The starting design was a 69-residue helical minibinder that laid its first two helices against a mostly helical patch of S-adenosylmethionine decarboxylase proenzyme from Pseudomonadota. All structures and binding changes described here were computed, and none was measured in the lab.

Target sequence: MPNTLTHAQVVPATTDCWPTHENLHPESVDAQDHFITRDGVTFAGSHLIIDLWQATKLDDLQLMEQTLRDAVEVAGATLLHIHLHHFTPNGGISGVAVLAESHISVHTWPERNFAAFDVFMCGDAEPHQAIPILEQAFTPTRTDVSDLMRGKVSK

Starting binder sequence: NFTVRTLRRMYRKLRRAARADARRGEPPDKYTAYKARAFILFFLMKGGPSDPEVQEGFRYAARVVAAAQ

Modelled complex:
Amino acid sequence: MPNTLTHAQVVPATTDCWPTHENLHPESVDAQDHFITRDGVTFAGSHLIIDLWQATKLDDLQLMEQTLRDAVEVAGATLLHIHLHHFTPNGGISGVAVLAESHISVHTWPERNFAAFDVFMCGDAEPHQAIPILEQAFTPTRTDVSDLMRGKVSK
Amino acid sequence: NFTVRTLRRMYRKLRRAARADARRGEPPDKYTAYKARAFILFFLMKGGPSDPEVQEGFRYAARVVAAAQ
Repeated sequence: MPNTLTHAQVVPATTDCWPTHENLHPESVDAQDHFITRDGVTFAGSHLIIDLWQATKLDDLQLMEQTLRDAVEVAGATLLHIHLHHFTPNGGISGVAVLAESHISVHTWPERNFAAFDVFMCGDAEPHQAIPILEQAFTPTRTDVSDLMRGKVSK
Repeated sequence: NFTVRTLRRMYRKLRRAARADARRGEPPDKYTAYKARAFILFFLMKGGPSDPEVQEGFRYAARVVAAAQ
């Protein structure tokens, strides 16, 4: 279980060969680039392209905001900022959730009952867990998901 | 445990929303009901964790859904 990191280290007055105040914990001095290894593949993050077909309530800003907040929670990401607004006369929503490690973007077309979500998360996040949350809120009859590994490292 | 911490956080947000509705003399509104359903969904997805606060949250969320109808 990850715990609160304790402290930055300041380089002492002696001419030491390294340690910087930026490595806040001895057990976490590794360069943490948030790459993850799953099934023998190392990559920076998962980029989910999620299309909700025959969905409902796609013009409800309040529902969209709380749904995105819940999606971020269950996926294990940290929300920094969220901005949503209507971009069409029919109430289509456009917006982003800015995360500590990534983002979610959304566009909806209520007049076509279609929503496009873009969920990029890196590190230990589990973005697939957001999908049932979106489905519960917007009740699509079909969900198409593409999962792209970003930053895949060649063996 | 990430799942338990997340469910506890979701429960506390749900409870706050439902209490705000009650202070207005109202049953849970549709947004509070969606919060309750989101809790129930994630709780069930994770096998119904036995943590006492999470179990309390499940019973609470079920009452919220019922009251919103």

On binder helix 1, R9 and K13 formed salt bridges with target E73, while F2, T6 and M10 rested against target G76, E73 and V74, respectively. Helix 2 stretched across the site, from K30 and Y31 at the target's D60 to M45 and K46 at its P132 and Q129. This was the first working design.

## Step 1: T6M and K35T

With T6M and K35T, the predicted interaction with the target was weakened. Binder T6 had leaned on target E73 and binder K35 on target Q66, but the variant could not be placed reliably. Either the longer methionine or the shorter, branched threonine may have fitted poorly, and neither was kept.

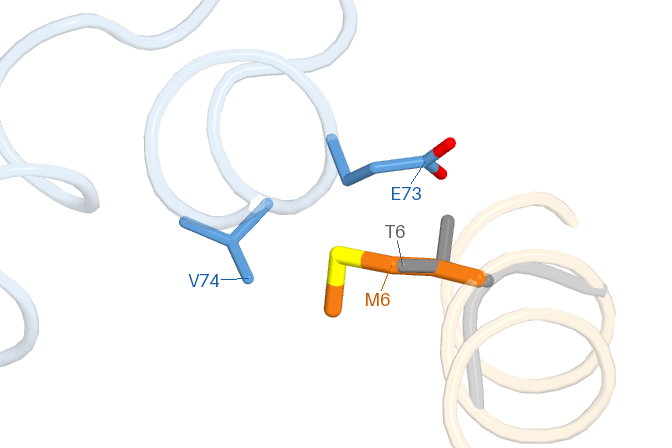
T6M overlaid on the earlier pose near target E73 and V74, with the old side chain gray, the new one orange and target residues blue. These views use one predicted model apiece and draw its polar contacts as dashes; the text follows the consensus of the predictions, so the two can differ.

## Step 2: F2K

The F2K variant was predicted to be a far better binder than the working design. The phenylalanine had sat against target G76, whereas the lysine only grazed target G76, D124 and A125. Elsewhere, binder A38 gained a contact with target D70. A positive charge may suit the neighborhood of acidic D124, though such light contacts hardly explain so large a gain. F2K was carried forward.

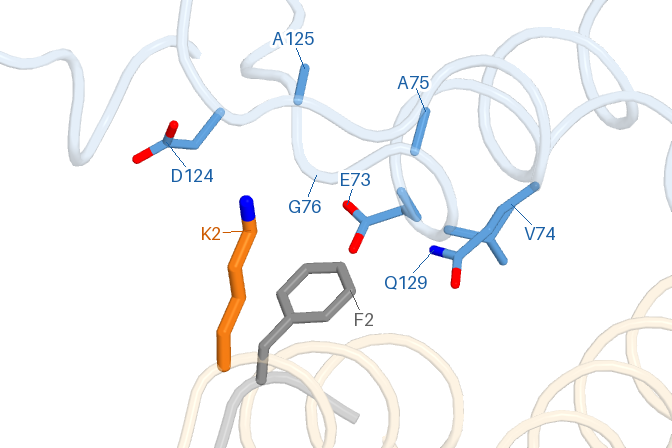
F2K with nearby target residues, including G76, D124 and A125.

## Step 3: K2F and Y34L

The computed affinity of the variant with K2F and Y34L came out far behind the working design. K2F undid the previous gain, and Y34L removed a helix 2 ring that had touched target K57, L63 and A137. No dependable pose emerged. The reversal alone could account for a large drop, so the cost of leucine remained unclear.

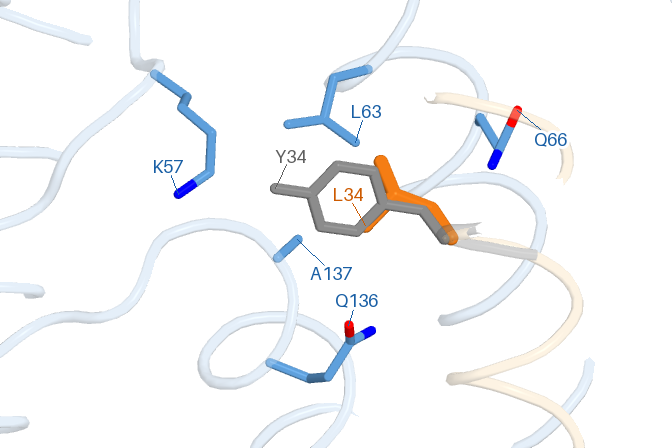
Y34L overlaid on the earlier pose, near target K57, L63 and A137.

## Step 4: F42L

For F42L, the prediction was much weaker binding than the working design. Binder F42, on helix 2, had covered target V74, and with leucine the binder's placement became uncertain. Leucine is also hydrophobic, which suggests that this spot needed the reach or flat face of the ring.

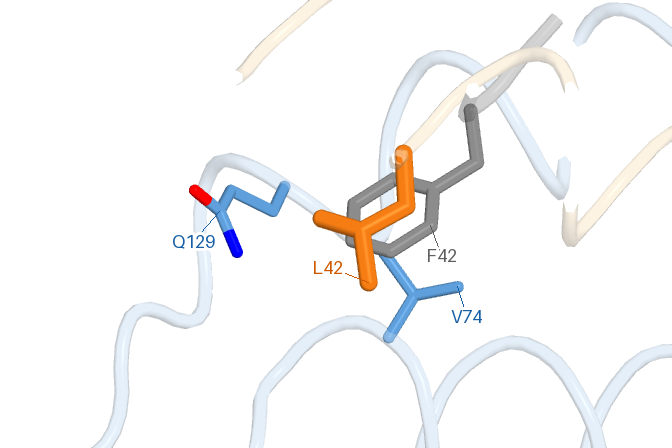
F42L beside target V74 and Q129.

## Step 5: R16D and Y31F

With R16D and Y31F, the modelled interaction was greatly weakened. Binder R16 had no lasting target contact, but Y31 had hydrogen-bonded to target D60, packed against D60, Q62 and L63, and made a backbone hydrogen bond with Q66. Loss of the tyrosine hydroxyl is a plausible cause, although the variant gave no trustworthy pose and R16D could have contributed.

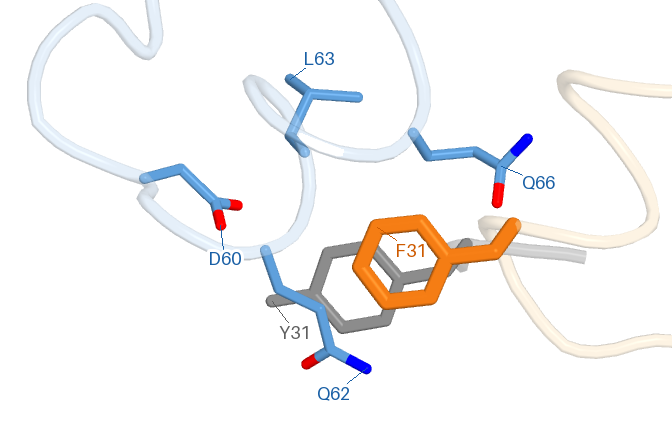
Y31F among target D60, Q62, L63 and Q66.

## Step 6: Y34Q and F42Y

The variant carrying Y34Q and F42Y was expected to be a far worse binder than the working design. Its position on the target was unresolved. Glutamine replaced the ring that had met target K57, L63 and A137, while tyrosine added a polar hydroxyl to the ring that had met target V74. Either could have disturbed nonpolar packing.

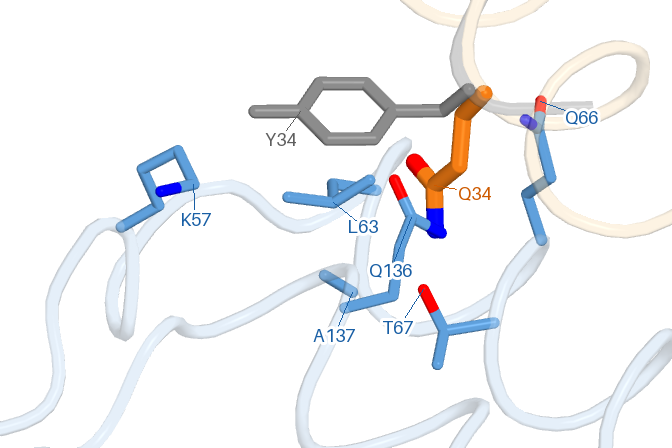
Y34Q superimposed on the earlier pose, near target K57, L63 and A137.

## Step 7: M10R

The predicted affinity of M10R fell far behind that of the working design. Binder M10, on helix 1, had shared target V74 with binder F42. The arginine variant had no clear docking position, probably because a charged group is costly to bury against valine, even with acidic target residues nearby.

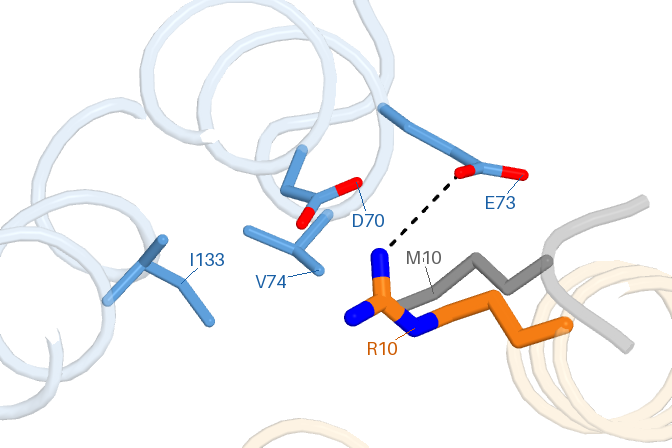
M10R with target D70, E73, V74 and I133.

## Step 8: K13N and F42L

For K13N with F42L, computed binding was far weaker than for the working design. Short, neutral asparagine could not preserve binder K13's salt bridge to target E73, and the ring over target V74 was gone again. The pose was uncertain. Since F42L had already been very damaging alone, this step said little about K13.

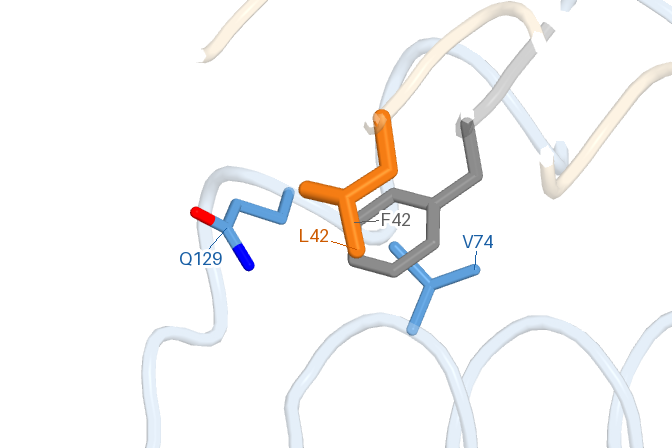
F42L near target V74 and Q129.

## Step 9: L41A

In the L41A variant, the predicted interaction was sharply weakened. Binder L41, on helix 2, had nestled against target P132, I133 and Q136, and no reliable arrangement was found with alanine. Its lone methyl group presumably left that largely nonpolar patch unfilled.

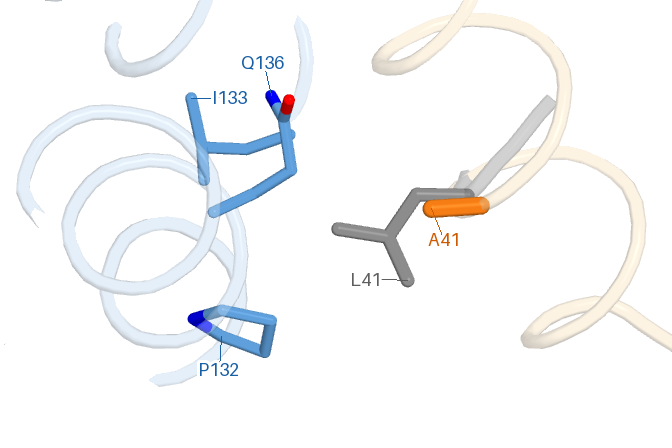
L41A laid onto the earlier pose, facing target P132, I133 and Q136.

## Step 10: Y31T and Y34V

Together, Y31T and Y34V gave a far worse predicted binder than the working design. Both binder tyrosines had touched target L63, with Y31 also hydrogen-bonding to target D60. The new contacts could not be established. Threonine and valine are short and branch near the backbone, so they may have cost both reach and helix stability.

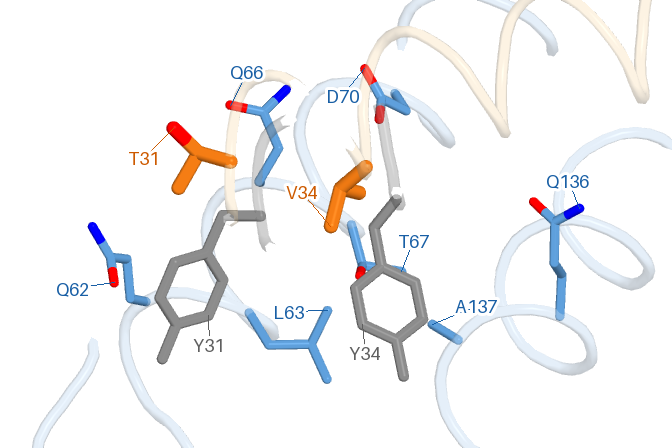
Y31T and Y34V with target residues including Q62, L63, Q66 and A137.

## Step 11: R37N

The modelled affinity of R37N came out far behind the working design. There, R37 on binder helix 2 had hydrogen-bonded to target Q136, whereas the variant had no convincing pose. Asparagine may have been too short to reach, and it is also less comfortable in a helix.

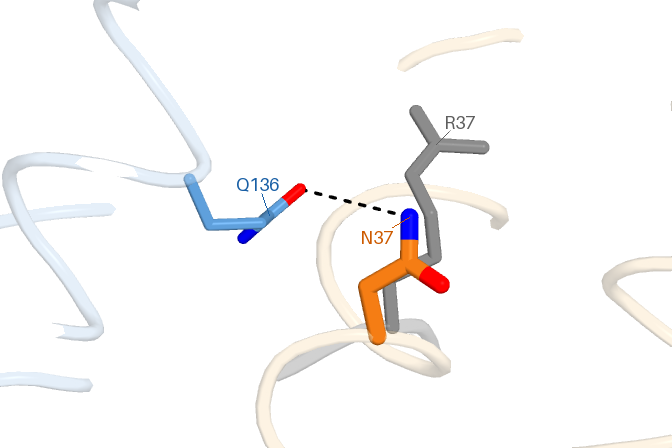
R37N beside target Q136.

## Step 12: L41M and K46H

For L41M with K46H, the prediction was a large loss of binding relative to the working design. Binder L41 had fitted against target P132, I133 and Q136, and K46 had hydrogen-bonded to target Q129. Methionine is more flexible than leucine and histidine shorter than lysine, but the variant's placement was unclear and their effects could not be separated.

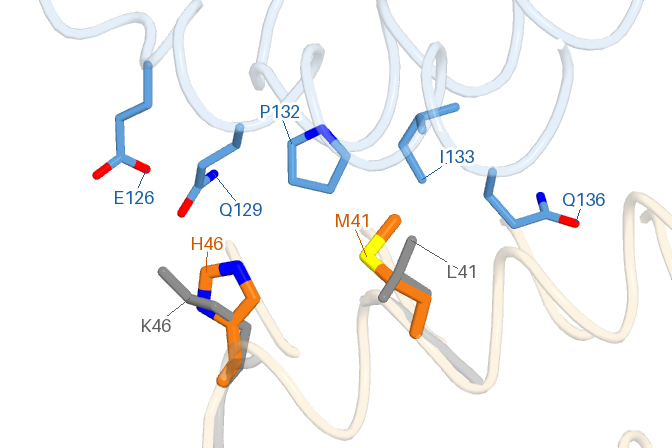
L41M and K46H overlaid on the earlier pose, near target Q129, P132, I133 and Q136.

## Step 13: M10I and F42L

With M10I and F42L, the computed interaction was much weakened. Both binder side chains that had touched target V74 changed at once, leaving no well-defined complex. F42L was enough to explain the drop, so isoleucine could not be judged separately.

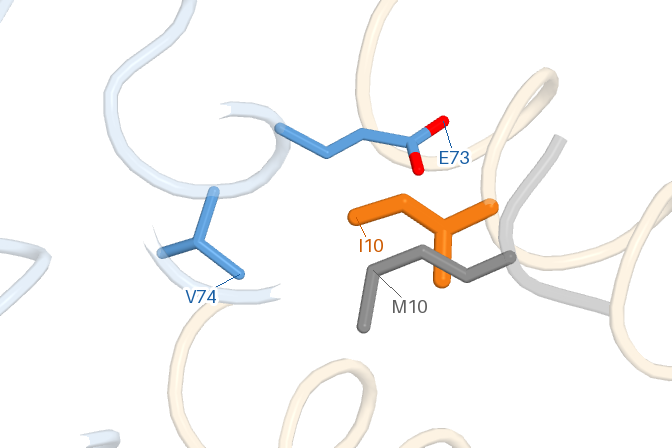
M10I next to target E73 and V74.

## Step 14: R16E and A62R

The variant with R16E and A62R was predicted to be a far better binder than the working design. Neither binder position 16, on helix 1, nor 62, on helix 3, touched the target consistently before or after, so the contacts did not explain the gain. Redistributing charge might have favored the binder's fold or its long-range electrostatics. Both replacements were carried forward, with neither credited alone.

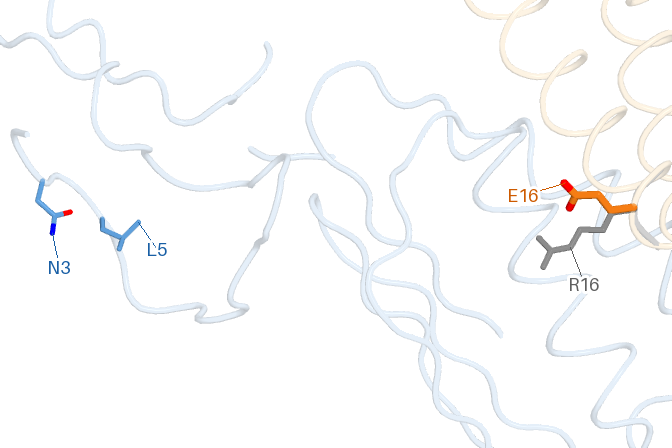
R16E with target N3 and L5.

## Step 15: L41K

Set against the new working design, the expected affinity of L41K came out far behind. Lysine put a charge where leucine had met target P132, I133 and Q136, and the binder could no longer be positioned with confidence. Together with L41A, this suggested a need for both bulk and nonpolar character.

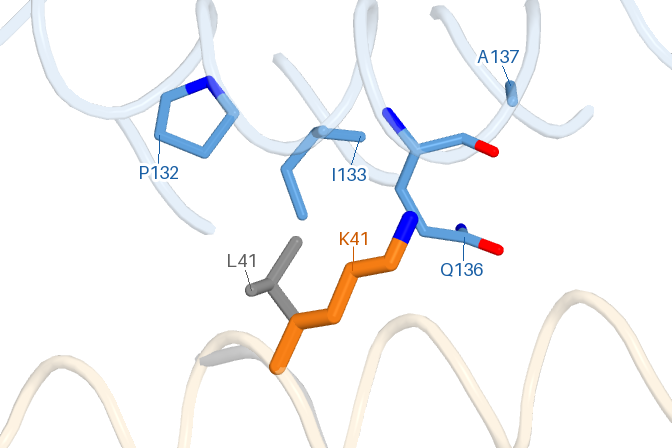
L41K superimposed on the earlier pose, near target P132, I133, Q136 and A137.

## Step 16: A38F

For A38F, predicted binding was far weaker than for the working design. Binder A38, on helix 2, had sat directly against target D70. The variant's pose was unreliable, but a large ring in a space suited to a methyl group would probably hold the helix away from the target.

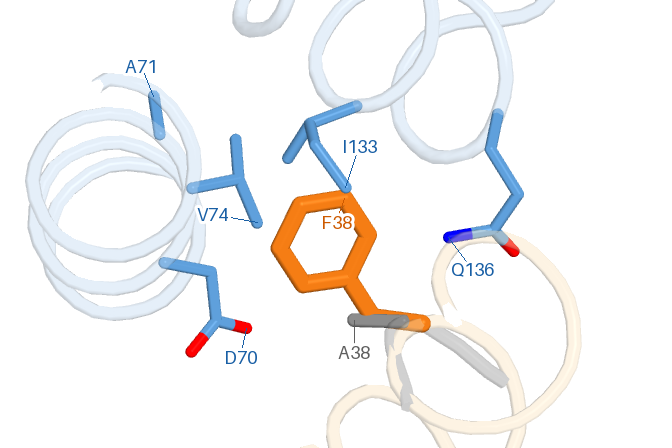
A38F laid onto the earlier pose, among target residues including D70, V74 and I133.

## The final design and what the target wants

The best design overall came from step 14 and carried F2K, R16E and A62R. It had a confidently modelled interface and was predicted to bind far better than the start.

Final binder sequence: NKTVRTLRRMYRKLREAARADARRGEPPDKYTAYKARAFILFFLMKGGPSDPEVQEGFRYARRVVAAAQ

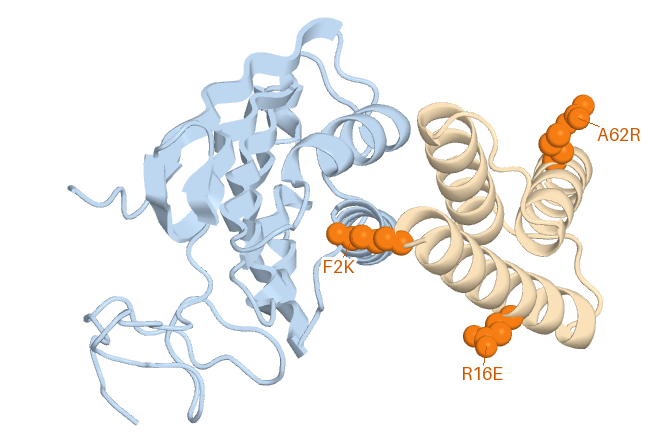
The whole final complex, with the target pale blue, the binder pale orange and the side chains that differ from the start as orange spheres.

The predictions favored a nonpolar center, with binder M10 and an aromatic F42 on target V74, L41 against target P132 and I133, and a small A38 facing target D70. Beside it, they favored long, polar R37 reaching target Q136. Single replacements supported each of these choices.

Binder Y31 and Y34 around target L63, and the polar links from binder K13 and K46 to target E73 and Q129, also looked worth keeping, though they were changed only in pairs. The salt bridges from binder R9 and K30 to target E73 and D60 persisted but went untested. Outside the center, the predictions preferred lysine to phenylalanine at binder position 2, along with the pair E16 and R62.

The clearest things to avoid in the binder, by these predictions, were positive charge at 10 or 41, smaller side chains at 37, 41 or 42, and bulk at 38.